# Designing a minibinder against a phage protein

Target phage protein: MKSCERVSLAESALYEYPRGGQKISGPSIRLAEAIAQAWGNMDFGVIELEQRNGSSSMMAYAWDLENNTRQTKIFTVKHERKARGKLDALHDPRDIYEMTANQGARRVRSCILAVIPGDVVEAAVEKCKQTLKNGYKEPLEDRIRKMISAFREEFQVSKEMIEQFIGCAVEAFTDNDFVRLRSVYKSLRDHMAKREDYFDIPKPKSETDSPLNREEENEANQE

Starting minibinder, 87 residues: MEVFRPYGMPSRVVIPGGDDGPEVVEVEFPPKLIKRFAELARRSEAGEDPEEVERELRELMAELRRERAPAVARAQAARRERRERRR

Predicted starting complex, target first:
Amino acid sequence: MKSCERVSLAESALYEYPRGGQKISGPSIRLAEAIAQAWGNMDFGVIELEQRNGSSSMMAYAWDLENNTRQTKIFTVKHERKARGKLDALHDPRDIYEMTANQGARRVRSCILAVIPGDVVEAAVEKCKQTLKNGYKEPLEDRIRKMISAFREEFQVSKEMIEQFIGCAVEAFTDNDFVRLRSVYKSLRDHMAKREDYFDIPKPKSETDSPLNREEENEANQE
Amino acid sequence: MEVFRPYGMPSRVVIPGGDDGPEVVEVEFPPKLIKRFAELARRSEAGEDPEEVERELRELMAELRRERAPAVARAQAARRERRERRR
């Protein structure tokens, strides 16, 4: 697991599962691929089989060529995205590719993790957590500050929302809190979850109740 | 319009490591197999004979493995050659 000792891999290695009564981290697609590389003698990938009728037919698989253990998933990705409570058809090839790539990544990750023994996976996860706690020369305070800035800039998540999620003021954050925030960040960046799954989003007082607010979302006017 | 894409995401084959560690090679997914997998997927989606679909999936995966064996062997040989040049 020498690759798990690198900070660059560890920073991208973990997802945080959304709220549902339990908070569990697990491997990202990048860590799953790194584990497969270290495990060796693997054949894995995702392929688009065809596009038909506004859908992509896809296959993801992972195969341990030494012991012949295999997991294969054939699945359909509809070219639709839910926005504002509505299903919008996707026609832009870039949007379709992004959607199929994201859905493919989820499935190949699942296939890899199903083939590799669970204790190997758990050891890699733990090593990445230790690297995130111990592998930096930069002080924790500075790392936290940069993380909060990234959340604000990339996801419009405020410091106060992060403090509420962690349960304490920023000045009290620990190395474990940093690891957790990295995992949430990766989950959001990879579209594994939405920010509403982690953070309590303040309702804007002026957007829905203001008598002078004319910028209210008007989906009916455009379609 | 052609619904078949001859090139999807590359497959990745991990060659076991020696002193240099594991090597990942990207290999093309065989185009003839893509069509057969696509037909199998259509039958599966239509709910046709699940036991036959699973048996055919196993057969197609076995054929994929046979198609990949020469490419894996070539990558292993090339890796050994690079290691010897580094001496």

The binder's first strand pairs with the target strand around Phe44, beside a target helix bearing Glu33 and Gln37. Binder helices 1 and 2 cover the neighbouring sheet, including target Leu49, Met59, Tyr61 and Trp63. All structures and outcomes here are computed, so real binding may differ.

Each round makes two replacements in the parent sequence, the best design so far. Residues belong to the binder unless marked as the target's.

## Strand 1 and the helices

Q: Would a variant with p.Arg12Tyr and p.Phe29Ile lose grip on the target?

A: Yes, its predicted grip loosens greatly. Strand residue 12 loses its salt bridge to target Glu33 and its backbone bond to target Phe44. The smaller Ile29, in a loop, keeps target Ile47 but loses Met59, and the binder shifts. Either replacement could be responsible.

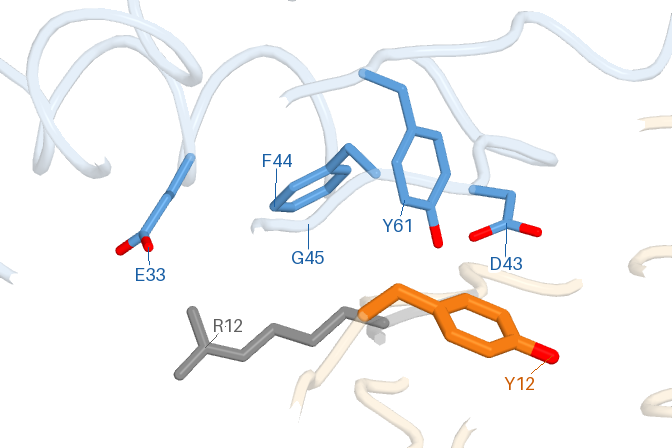
p.Arg12Tyr near target Glu33 and Phe44, with the old side chain gray, the new one orange and target residues blue. The close-ups each come from a single predicted structure, whose polar contacts are dashed; the text follows the consensus of the predictions, so the two can differ.

Q: How do p.Ala41Lys and p.Arg65Ile affect the bound state?

A: It is predicted to be strongly destabilised. Ala41 in helix 1 grazes target Leu49 and Ile74, while Arg65 in helix 2 lies against target Trp63 and hydrogen-bonds to target Leu65 and Asn68. The variant cannot be placed reliably, so crowding by lysine is only a guess.

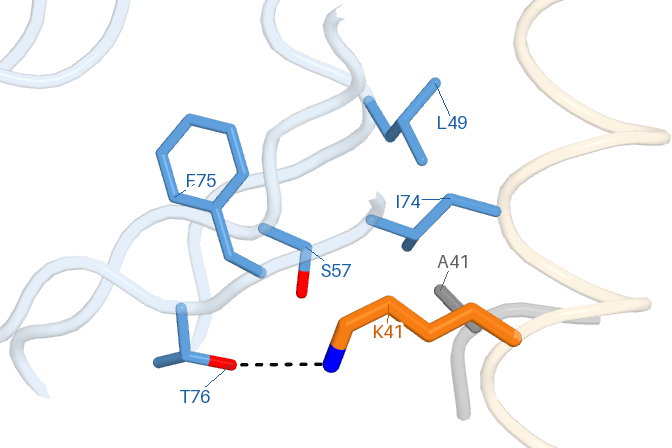
p.Ala41Lys near target Leu49, Ser57 and Ile74.

Q: Imagine the parent sequence with p.Val13Arg and p.Arg42His. How does affinity compare?

A: Predicted affinity is comparable. Strand residue 13 keeps target Asp43 and adds Asn41 and Leu65. In helix 1, His42 trades a salt bridge to target Glu50 for hydrogen bonds to target Glu50 and Arg52. The binder shifts and Arg65 loses its hydrogen bonds, so gains and losses may cancel.

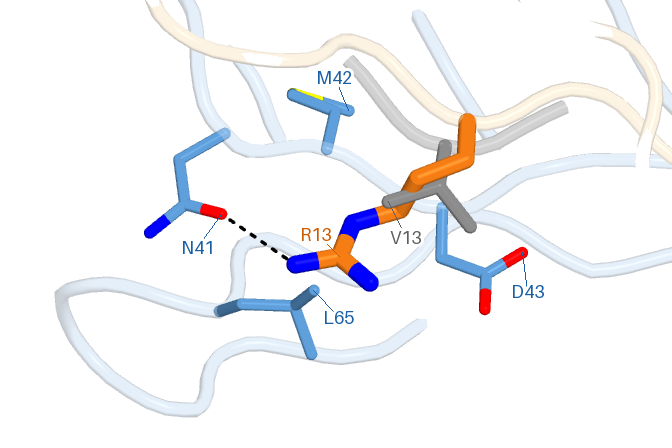
p.Val13Arg near target Asn41, Asp43 and Leu65.

Q: Would p.Ala38Tyr and p.Arg42Met loosen the binder's hold?

A: Yes, the modelled hold is far weaker, with no dependable placement. Ala38 in helix 1 nestles against target Leu49 and Glu50, where tyrosine may not fit, and methionine cannot preserve Arg42's salt bridge.

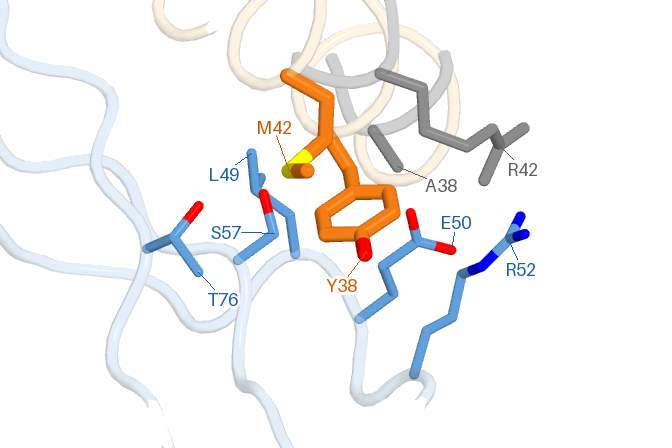
p.Ala38Tyr and p.Arg42Met laid onto the parent's pose, near target Leu49, Glu50 and Arg52.

## The paired strands and the sheet face

Q: What is the impact of p.Pro10Tyr and p.Leu64Lys on the bound state?

A: It is predicted to be stabilised. Pro10 has no steady contact, whereas Tyr10 lies along target Phe44 to Val46 and hydrogen-bonds to target Glu33. It also pairs with the target Val46 backbone, plausibly helped by the amide hydrogen that proline lacks. In helix 2, Leu64 only brushes target Tyr61, while Lys64 rests on it and forms a salt bridge with target Asp43. Both replacements are carried forward, and either may contribute.

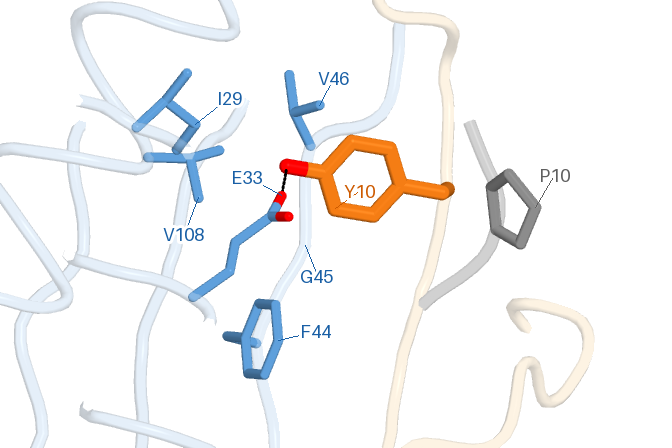
p.Pro10Tyr near target Glu33, Phe44, Gly45 and Val46.

Q: How does affinity compare after p.Glu2Gln and p.Phe29Leu?

A: Predicted affinity is lower. Residue 2 has no lasting contact in either form. Phe29 spans target Ile47, Met59 and Tyr61, but leucine reaches only Ile47. As with isoleucine earlier, this patch seems to need the ring's reach.

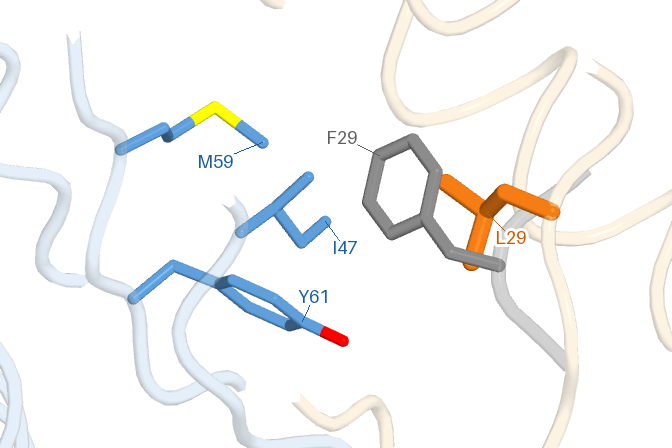
p.Phe29Leu near target Ile47, Met59 and Tyr61.

Q: If p.Ala62Arg and p.Arg68Gln were made in helix 2, would the binder lose grip?

A: No, its predicted grip tightens. Residue 62 only skims target Trp63 before and after, and Gln68 gives up a salt bridge to target Asp43, which Lys64 also engages. These contacts do not explain the gain. Both replacements join the parent sequence.

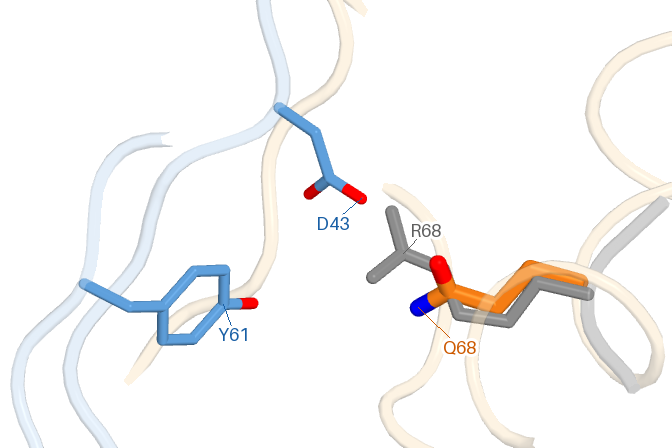
p.Arg68Gln near target Asp43 and Tyr61.

Q: How would you characterise the bound state with p.Val13Arg and p.Ala41Gly?

A: It is essentially unaltered in the prediction. Arg13 reaches target Asp43 and Leu65, where valine makes only glancing contact, while Gly41 gives up most of alanine's contact with target Ile74. The parent sequence stays.

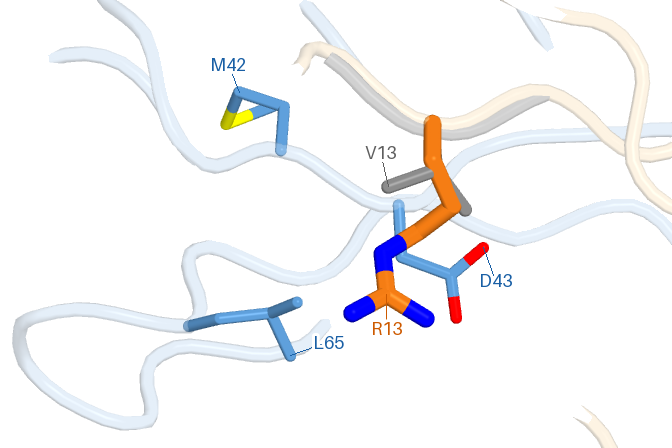
p.Val13Arg near target Met42, Asp43 and Leu65.

Q: Suppose a variant differs only by p.Tyr10Phe and p.Phe37Ile. What happens to affinity?

A: Expected affinity is roughly unchanged. Phe10 preserves the strand contacts and adds target Val108, suggesting that tyrosine's hydroxyl is dispensable. In helix 1, Ile37 covers target Leu49 and Met59 as phenylalanine does.

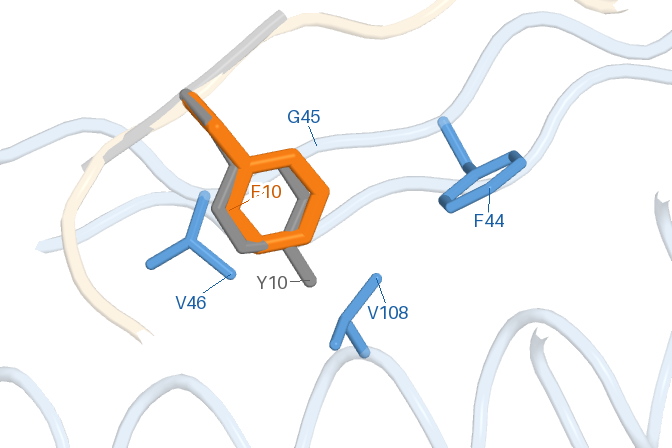
p.Tyr10Phe near target Phe44, Val46 and Val108.

## The binder's strands and loops

Q: Would p.Arg12Phe and p.Val24Met cost the binder grip?

A: Yes, its computed grip loosens. Phe12 keeps the backbone bond to target Phe44 but loses the salt bridge to target Glu33. In strand 2, Met24 keeps target Gln37 and adds Phe44. Both aromatics tried at 12 forfeit the charge pair, a likely cause.

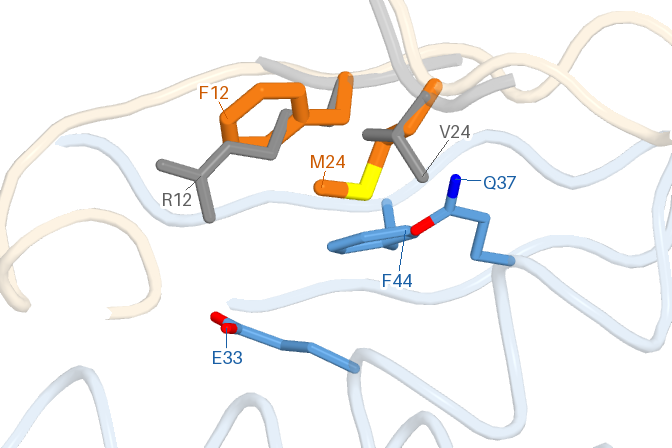
p.Arg12Phe and p.Val24Met near target Glu33, Gln37 and Phe44.

Q: What do p.Val14Pro and p.Arg62Glu do to the bound state?

A: It is predicted to be greatly destabilised. Pro14 retains valine's contacts with target Gln37, Gly40 and Met42 but cannot donate a backbone hydrogen bond to the last. Glu62 moves against target Trp63, and Met9 slips off target Val46 to Glu48. Broken strand pairing is plausible, though the charge reversal may matter too.

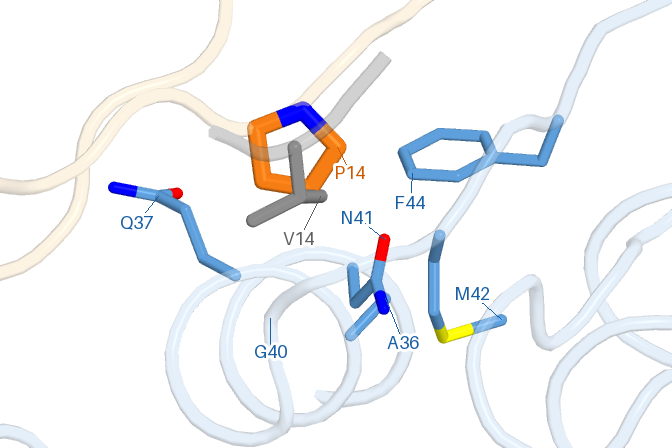
p.Val14Pro near target Gln37, Gly40 and Met42.

Q: Picture the parent sequence with p.Pro6Gln and p.Met9Arg. How does affinity compare?

A: Predicted affinity is about the same. Loop residue 6 leaves target Ile29, and Arg9 loses most of methionine's broad contact around target Val46. Gly8 now pairs with the target Val46 and Glu48 backbone as Tyr10 lets go, which may compensate.

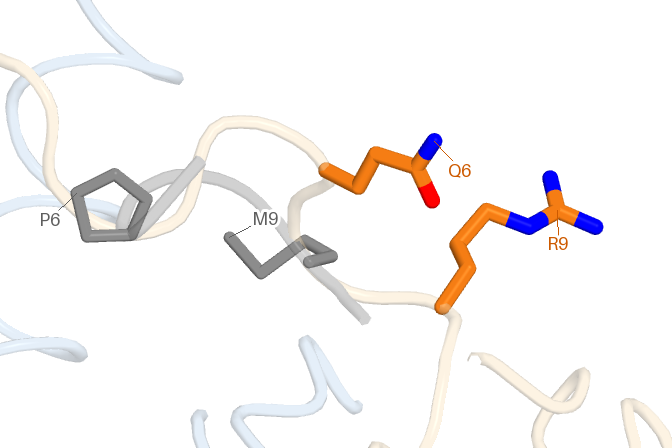
p.Pro6Gln and p.Met9Arg, with the old binder laid onto the new pose and no target residue close enough to draw.

Q: Would the binder lose its hold with p.Pro16Phe and p.Glu54Arg?

A: Yes, the predicted hold weakens. Loop residue 16 keeps target Asn41 and adds Gly40. In helix 2, Arg54 abandons the salt bridge to target Arg70, and putting like charge nearby probably outweighs the added contact.

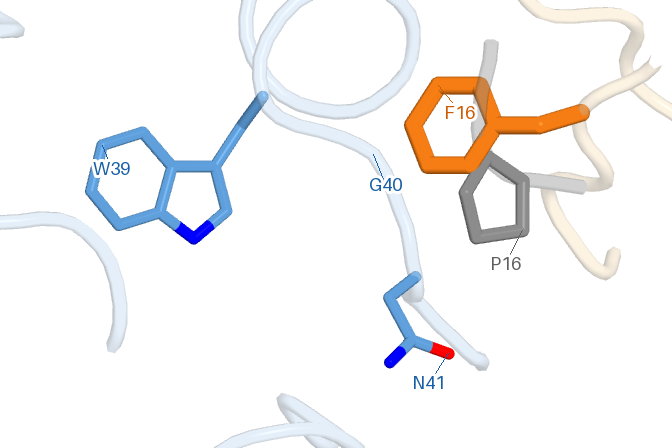
p.Pro16Phe near target Gly40 and Asn41.

Q: How does the bound state respond to p.Val14Leu and p.Val24Asn?

A: The prediction is strong destabilisation. Leu14 keeps its backbone bond, but its side chain trades target Gly40 and Met42 for Ala36 and Phe44. Polar Asn24 leaves target Gln37, and Met9 loses much of its contact. Compact valines may suit this surface better.

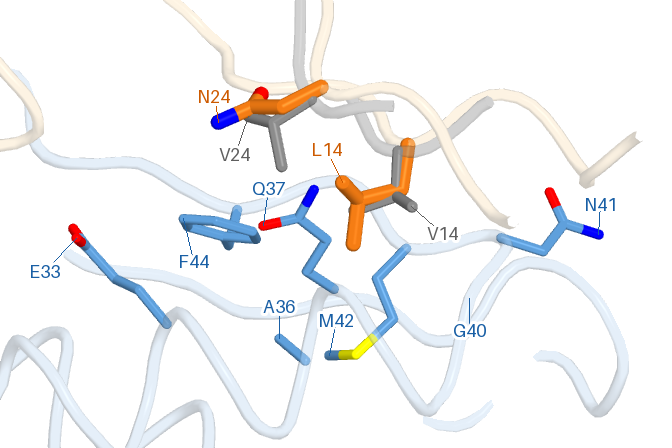
p.Val14Leu and p.Val24Asn near target Ala36, Gln37, Met42 and Phe44.

## The helices and the neighbouring strand

Q: How does affinity compare with p.Ile34Val and p.Leu57Val?

A: Modelled affinity is comparable. Val34 in helix 1 still meets target Leu49, and Val57 in helix 2 still meets target Thr72, so smaller nonpolar groups appear sufficient.

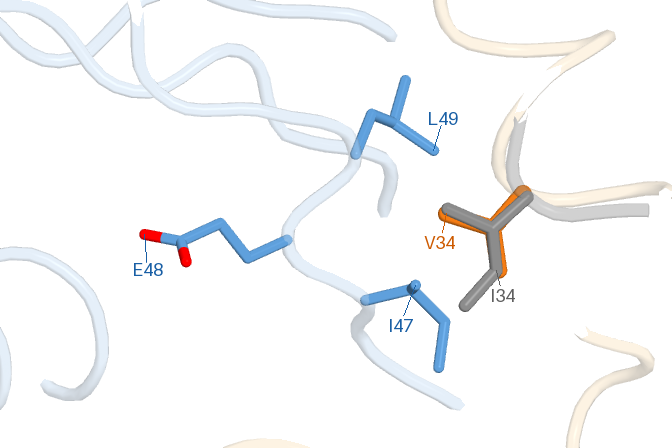
p.Ile34Val near target Ile47 and Leu49.

Q: Would a variant with p.Met9Arg and p.Val14Phe lose grip?

A: Yes, its expected grip loosens. Arg9 only grazes target Ile47, and Tyr10 loses its pairing with target Val46. Phe14 leaves target Gly40 and spreads to Ala36 and Phe44. Arg9 was tolerated earlier, so suspicion falls on the bulky ring, although Gly8 gains no backbone bonds this time.

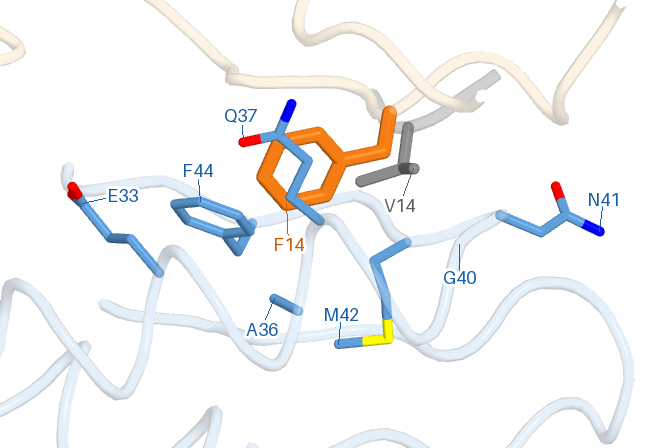
p.Val14Phe near target Ala36, Gln37, Met42 and Phe44.

Q: What is the impact of p.Lys64Gln and p.Arg66Ala on the bound state?

A: It is predicted to be destabilised. Gln64 swaps the salt bridge to target Asp43 for hydrogen bonds to target Tyr61 and Arg70. Residue 66, also in helix 2, has no steady contact either way, which points to the lost charge at 64.

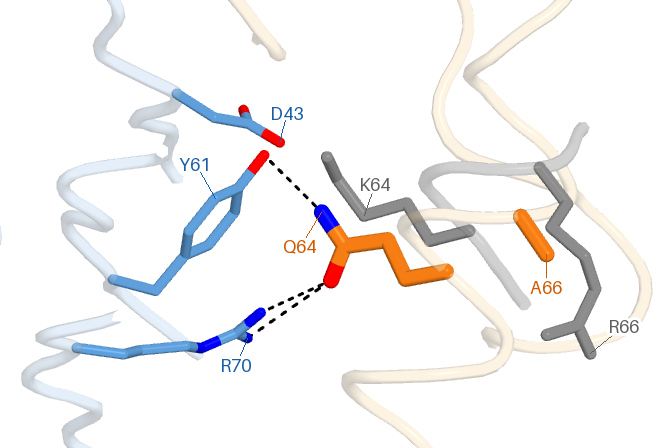
p.Lys64Gln and p.Arg66Ala, with target Asp43, Tyr61 and Arg70.

Q: Imagine the parent sequence with p.Lys64Tyr and p.Arg65Ile. How does affinity compare?

A: Predicted affinity is far lower. Tyr64 touches and hydrogen-bonds to target Asp43 and Tyr61 but forms no salt bridge. Ile65 keeps target Trp63 and Leu65 and adds Asp43. Surrounding that aspartate with uncharged groups may be costly.

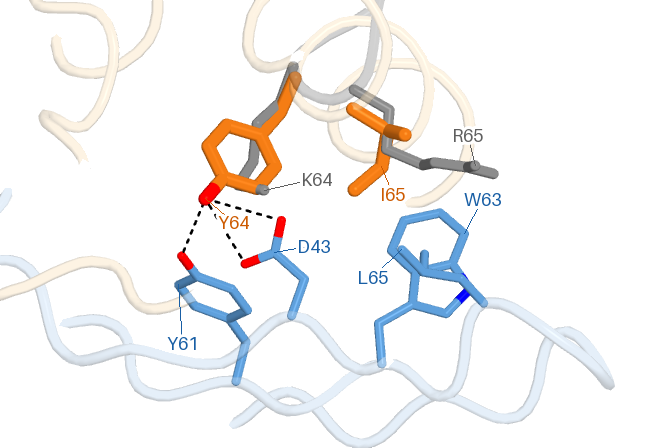
p.Lys64Tyr and p.Arg65Ile near target Asp43, Tyr61, Trp63 and Leu65.

## The whole interface

The best design carries p.Pro10Tyr, p.Ala62Arg, p.Leu64Lys and p.Arg68Gln. It is predicted to bind far better than the start, with a confidently modelled interface.

Final sequence: MEVFRPYGMYSRVVIPGGDDGPEVVEVEFPPKLIKRFAELARRSEAGEDPEEVERELRELMREKRREQAPAVARAQAARRERRERRR

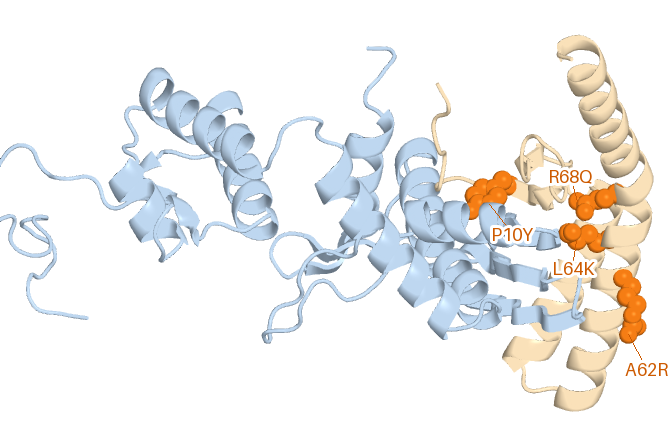
The final complex, with the target pale blue, the binder pale orange and side chains that differ from the start as orange spheres.

Because replacements come in pairs, single-position lessons are inferences. The predictions favor a binder strand paired with target Met42, Phe44 and Val46, carrying an aromatic at 10 and a compact valine at 14. They favor Phe29 over target Ile47, Met59 and Tyr61, and complementary charges: Arg12 for target Glu33, Lys64 for target Asp43 and Glu54 for target Arg70. Smaller nonpolar side chains are tolerated at 34, 37 and 57.

The predictions argue against removing those charge pairs, shrinking Phe29, or placing proline or bulk at 14. More tentatively, they favor keeping 38 and 41 small and retaining Arg65 beside target Trp63.